Interviewer: The target is a MarR family winged helix-turn-helix transcriptional regulator from Eubacteriales.

Target sequence: MREIDISSIFELNYIIENTFFSKLKDKFDFPDEIKDTHIKALIIINEGNKITMSQVSQKLNLVKGAFTPVANRLINFGFVEKMRCEEDKRVSYLSLTQAGSDFVTDLMGIITDDILNKINKLSDDEQEAYFAAIKFIVSTTKKIMD

Starting minibinder: EESFEKRGNNPFFLLLDLFSDDGKPISSDQATYFFLVFLYKLAEGKSPKEAFREMFKEIRKFN

Here is the predicted structure of the unmutated complex.
């Protein structure tokens, strides 16, 4: 009978967090006007393909009226544009400007590059084995989480 | 070096929490799994935006 060492699961979480999730502040220069809530809104709008004001507010879990100043900051900064829905003029939806889209792309790229630079410390053979192990873990963990 | 040590200060974890059910923080176990999904998509040749999008889809399946 195989002995199962549960501490290995906690060790993996600890290692991932300490290897990949620290020191990101030093790698990306956030404009002073753009806070965590604004970044969240940009990502939601990027994924939503002309998502409504109320939909973004709901996804951010914001209290009534709290999203309007967030949206206005992003519009004034030049990252977001608002347009009225032709079918219901009390509805507005949002899309990213080119500058907003570029900001999201750059942010995601910097996060990704930081992660990949750490993985690149491994040899090519080690990287191949690493990603094969990741594929196995993802497929088996999905079965456990279902 | 000590600036973004915690989940609330790391943009990657902020993105993970956006797509969780009811806006609850994603557990450390779930965050590790979704991070591995993200890495797997990068290994498939996905761009950063595509890899994040695929990870977000995976998060939504658990909601």
């Amino acid at each position: 009978m195989r002995e199962i060492d549960i501490s290995s699961i906690f060790e993996l979480n600890y290692i991932i967090e300490n290897t990949f999730f620290s020191k990101l502040k030093d790698k990306f220069d956030f404009p002073d006007e753009i806070k965590d809530t604004h970044i969240k809104a940009l990502i939601i709008i990027n994924e939503g393909n002309k998502i409504t004001m109320s939909q973004v507010s709901q996804k951010l879990n914001l209290v009534k009226g709290a999203f309007t100043p967030v949206a206005n900051r992003l519009i004034n900064f030049g990252f977001v544009e608002k347009m009225r829905c032709e079918e219901d003029k009390r509805v507005s939806y949002l899309s990213l400007t080119q500058a907003g889209s570029d900001f999201v792309t750059d942010l995601m790229g910097i996060i990704t590059d930081d992660i990949l630079n750490k993985i690149n410390k491994l040899s090519d053979d080690e990287q191949e084995a690493y990603f094969a192990a990741i594929k196995f873990i993802v497929s088996t963990t999905k079965k456990i989480m279902d | 070096e000590e600036s973004f040590e915690k989940r609330g200060n790391n943009p990657f974890f902020l993105l993970l929490d956006l797509f969780s059910d009811d806006g609850k923080p994603i557990s450390s176990d779930q965050a590790t799994y979704f991070f591995l999904v993200f890495l797997y998509k990068l290994a498939e040749g996905k761009s950063p935006k595509e890899a994040f999008r695929e990870m977000f889809k995976e998060i939504r399946k658990f909601n």

Designer: All structures and binding outcomes here are computed predictions, not laboratory measurements.

Interviewer: What does D29N+L36T do to the binder's affinity?

Designer: Predicted affinity holds steady, so the starting design stays. In the binder's third helix, N29 keeps the aspartate's hydrogen bond to target N13. The smaller T36 still reaches target I134 but loses I137, apparently at little cost.

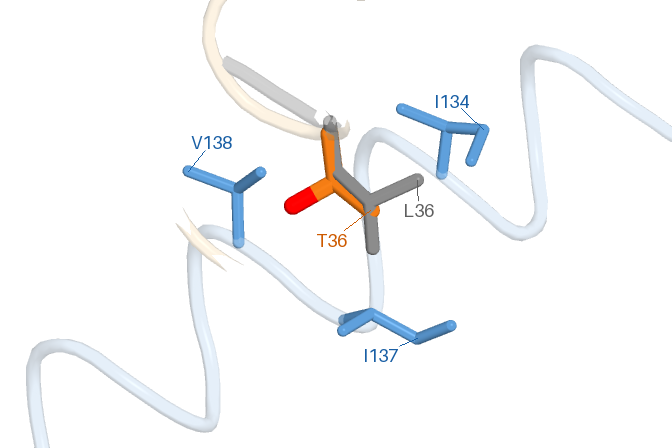
L36T beside target I134, I137 and V138, with the old side chain gray, the new one orange and target residues blue. Throughout, dashed lines are the polar contacts of just the one model drawn; the text goes by what most predictions agree on, which may be fewer bonds.

Interviewer: Does F4W+L42E improve binding?

Designer: No, it is a predicted regression, with no reliable placement on the target. Binder F4, in the first helix, has no lasting target contact, while L42, in the third, rests against target T112. A charge may fit poorly there, but either substitution could be responsible.

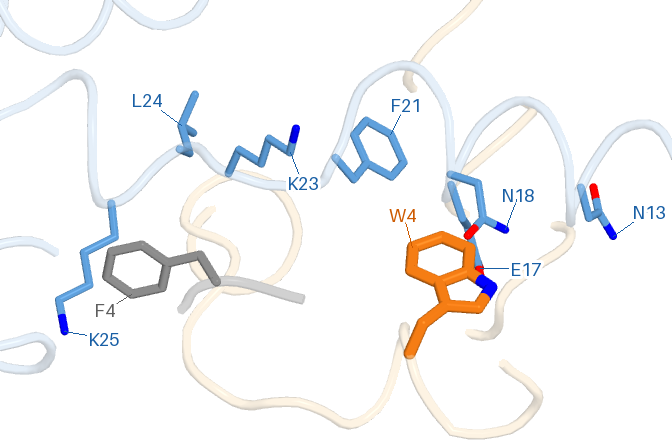
F4W laid onto the earlier design's pose, near target E17, F21 and L24.

Interviewer: With L36E, does the binder become less sticky?

Designer: Yes, far less sticky in the prediction, and its position becomes uncertain. Binder L36 lies against target I134 and I137. Since threonine is tolerated here, the likely problem is burying a charge among hydrocarbon side chains.

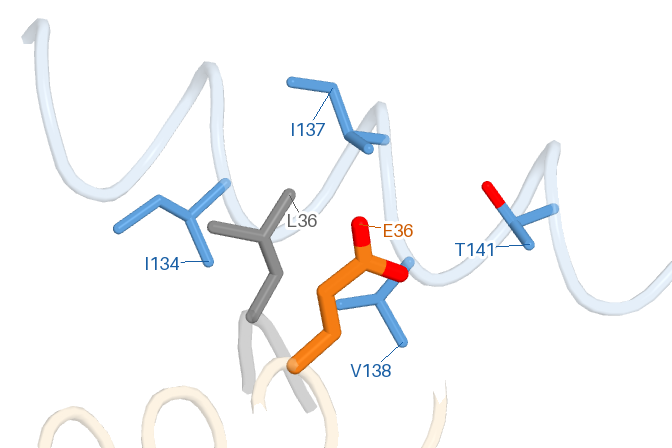
L36E with target I134, I137, V138 and T141.

Interviewer: Is F35V worth synthesizing for tighter binding?

Designer: No, it is expected to bind worse, and no convincing binding arrangement emerges. Binder F35, in the third helix, nestles among target I16, F20, F21 and I115. Valine is hydrophobic too, but probably too short to fill that pocket.

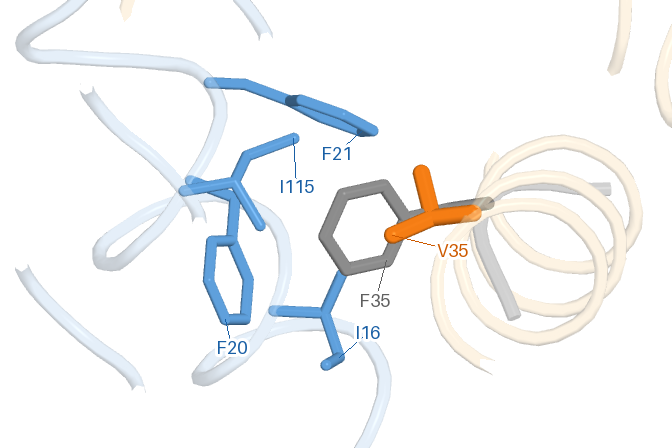
F35V with target I16, F20, F21 and I115.

Interviewer: Which way does affinity move with Y40L?

Designer: Upward, by prediction, making this the best design so far. Binder Y40, also in the third helix, touches target K135. Leucine adds I134 and V138, suggesting that a branched, nonpolar side chain fits this patch better. Nearby, binder L42 gains target L116, while binder L39 loses I134.

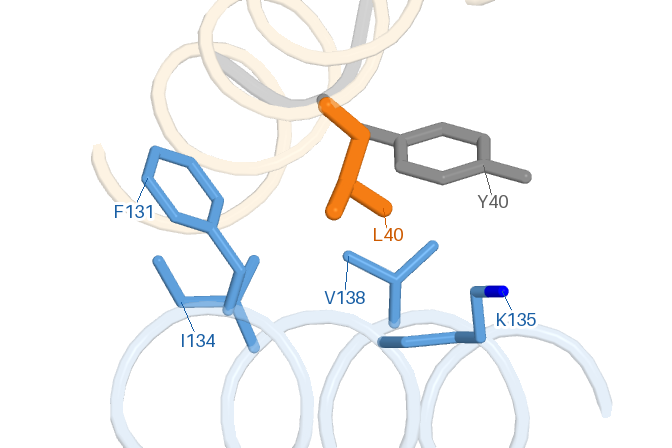
Y40L with target F131, I134, K135 and V138.

Interviewer: In which direction does L40W+E58Q push binding?

Designer: Downward in the prediction, with no dependable pose, so Y40L alone carries forward. Tryptophan may crowd the site that binder L40 fills. Glutamine also removes the charge behind the salt bridge from binder E58, in the fourth helix, to target K142. The effects cannot be separated.

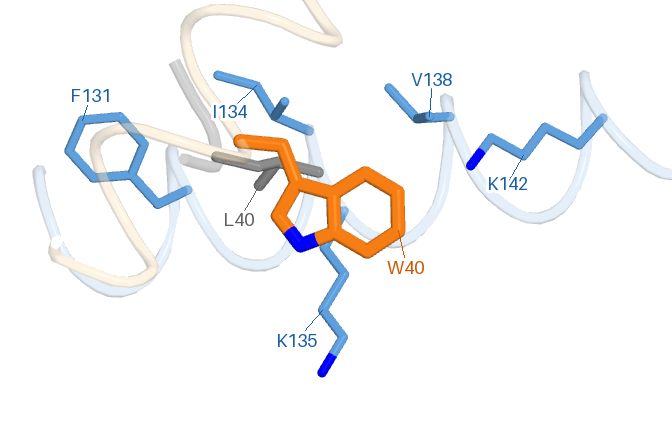
L40W with target I134, K135, V138 and K142.

Interviewer: What does D17Q do to affinity?

Designer: Nothing meaningful is predicted, and it is not kept. Neither side chain at this position in the binder's second helix holds a persistent target contact, which may explain the indifference.

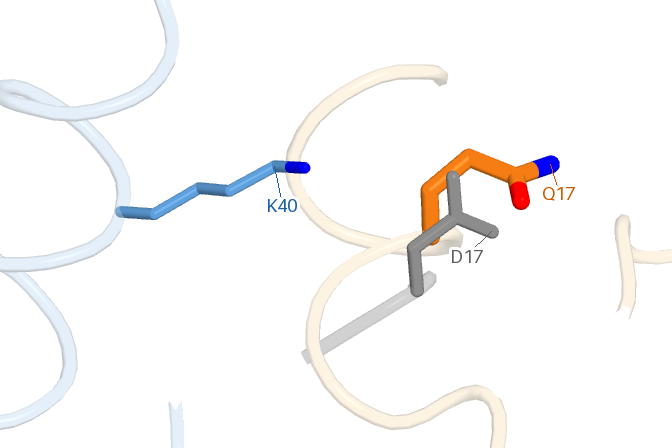
D17Q near target K40.

Interviewer: Is F12G+S28H an improvement?

Designer: No, predicted binding falls and the pose becomes doubtful. Binder F12, in the second helix, leans on target F21, and binder S28, in the third, hydrogen-bonds to target E17. Glycine removes a side chain and may loosen the helix, while histidine may be too bulky for serine's place. Either could explain it.

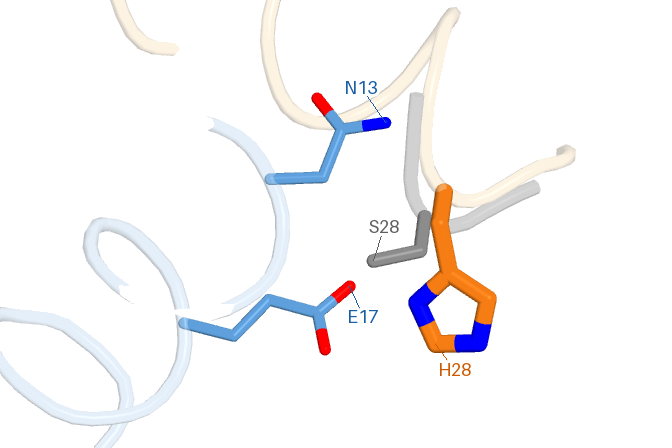
S28H with target N13 and E17.

Interviewer: Does F62L make the binder less sticky?

Designer: No, it is modelled as about equally sticky, so it is not adopted. At the end of the binder's fourth helix, leucine touches target M145 just as phenylalanine does, so the ring seems dispensable. Binder F19 also picks up target I43.

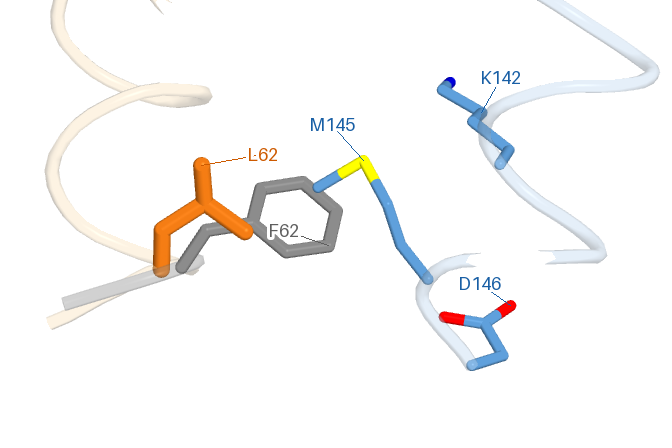
F62L with target K142, M145 and D146.

Interviewer: Would P48Y be worth making?

Designer: No, it is predicted to bind worse and has no trustworthy placement. Binder P48, early in the fourth helix, sits against target M108, G109 and T112. Glycine lets a partner approach closely, probably leaving too little room for tyrosine.

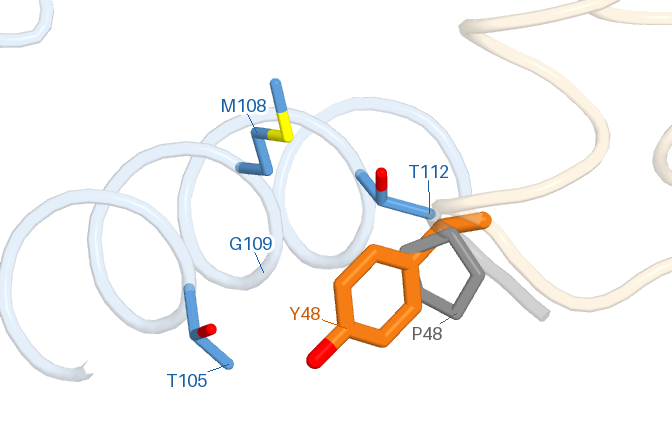
P48Y with target M108, G109 and T112.

Interviewer: Which way does affinity move with F12M+R53S?

Designer: Sharply upward in the prediction, so both join Y40L in the best design so far. Binder M12 keeps the contact with target F21. In the fourth helix, binder S53 hydrogen-bonds to target E47, replacing arginine's salt bridge.

Binder L16, F19 and F56 gain target F21, I44 and M108 respectively, while binder F38, L39 and L42 lose target I115, I119 and L116. The smaller side chains may let the binder settle differently, but neither can be credited alone.

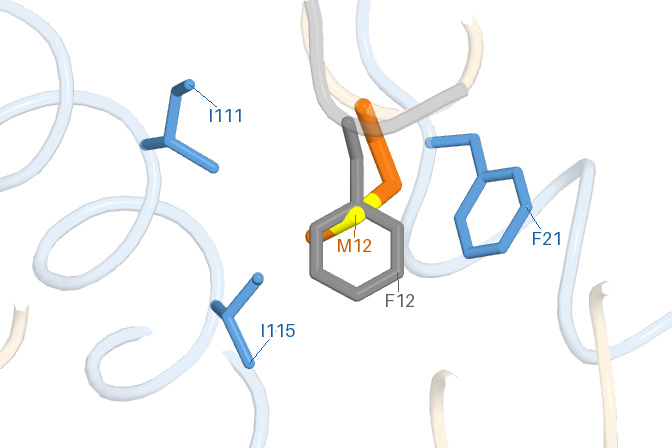
F12M with target F21, I111 and I115.

Interviewer: Where does A43K push binding?

Designer: Downward, as computed, so alanine stays. Both residues touch target F131 from the binder's third helix, but a long, charged side chain may sit awkwardly against that ring. Binder F19 also loses target I44, and binder Y33 loses target K142.

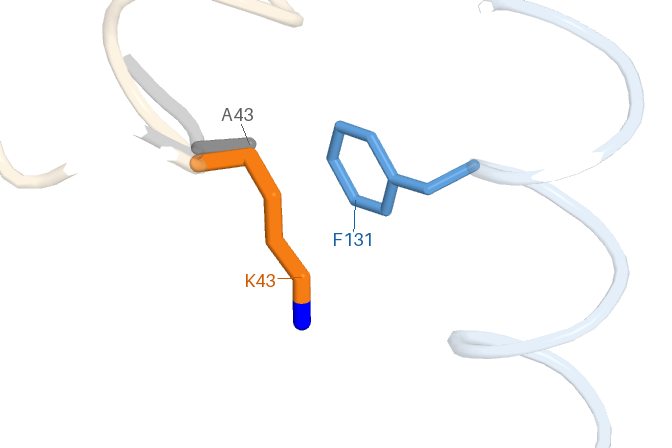
A43K beside target F131.

Interviewer: What does L18V do to affinity?

Designer: It raises predicted affinity and joins the best design so far. From the binder's second helix, valine meets the same target residues as leucine: K40, I43 and I44. Binder L15 gains target M108, so the shorter side chain may let the helix seat more snugly.

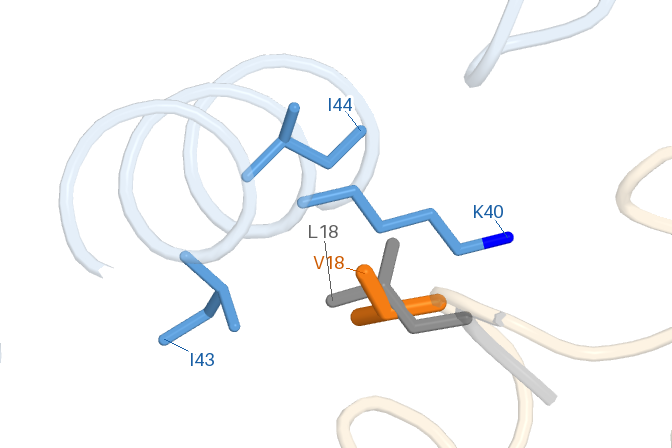
L18V with target K40, I43 and I44.

Interviewer: Does L36F+K46F improve binding?

Designer: No, predicted binding is about the same, and neither is kept. Binder F36 retains target I134 and I137 and adds I16, while loop position 46 makes no lasting target contact with either side chain. Binder F38 gains target T112, but binder V37 loses target V138 and binder P48 loses target M108. These shifts may cancel out.

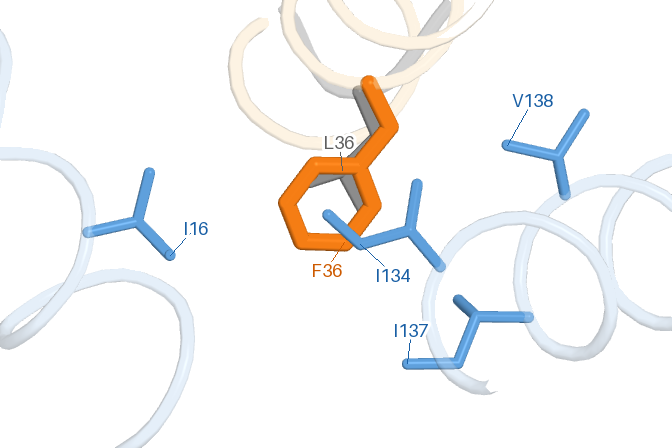
L36F with target I16, I134, I137 and V138.

Interviewer: With L14K, is the binder less sticky?

Designer: Yes, less sticky by prediction, so leucine stays. Binder L14, in the second helix, touches target D36, I39 and K40. Lysine keeps I39, reaches F30 and forms a salt bridge with D36, but loses K40. Binder L15 trades target M108 for I111, and binder P48 loses target G109. The salt bridge apparently cannot repay the altered packing and the cost of partly burying a charge.

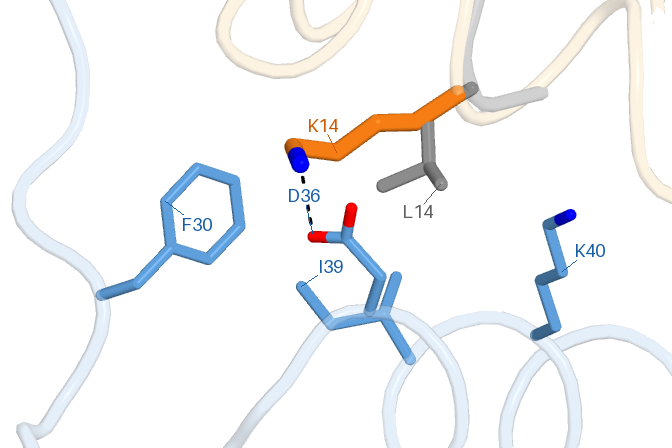
L14K with target F30, D36, I39 and K40.

Interviewer: Is A31G+F52M worth synthesizing?

Designer: No, it is expected to bind far worse. Binder position 31 only grazes target F21 either way, though glycine may destabilize the third helix. In the fourth, binder F52 contacts target M108 and I111, and methionine keeps only M108. Binder P11 and T32 gain contacts, but binder F19, L36 and P48 lose target I44, I137 and G109 respectively. Either substitution could drive the drop.

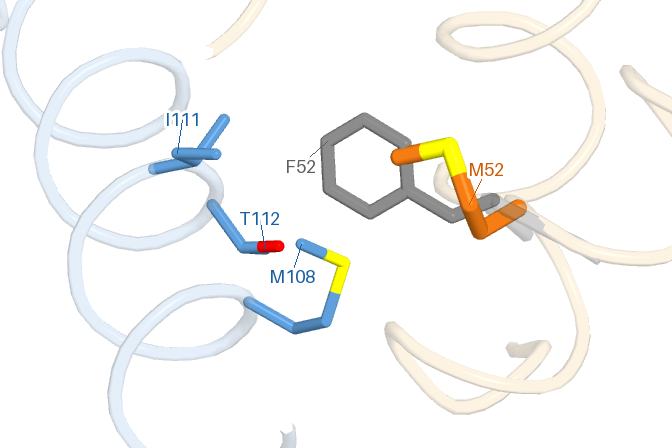
F52M with target M108, I111 and T112.

Interviewer: Which design comes out best overall?

Designer: The one carrying F12M+L18V+Y40L+R53S. It is predicted to bind far better than the starting design, with a confidently modelled interface.

Final sequence: EESFEKRGNNPMFLLLDVFSDDGKPISSDQATYFFLVFLLKLAEGKSPKEAFSEMFKEIRKFN

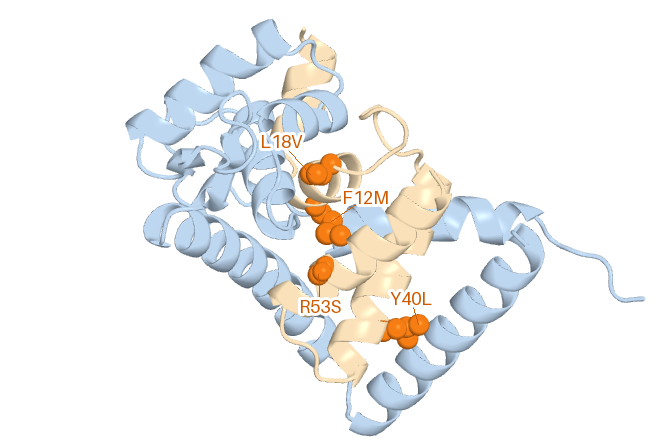
The final complex, with the target pale blue, the binder pale orange and side chains that differ from the start as orange spheres.

Interviewer: What does this target want from a binder?

Designer: The predictions favor hydrophobic side chains sized to each site. On the binder's third helix, that means a large ring at 35 for the pocket around target F20 and F21, leucine at 40 against target I134 and V138, and an uncharged residue at 36. On the second helix, they favor leucine at 14 and compact valine at 18, beside target I39, I43 and I44.

Binder A43 and P48 are best left small, facing target F131 and G109. M12 and S53 are favored as a pair, and F52 is worth retaining against target M108 and I111, though it is never changed alone. Binder positions 17, 29 and 62 look more forgiving.

The predictions argue against shrinking binder F35, enlarging P48, or putting glutamate at 36 or lysine at 14 or 43, even where a salt bridge is on offer.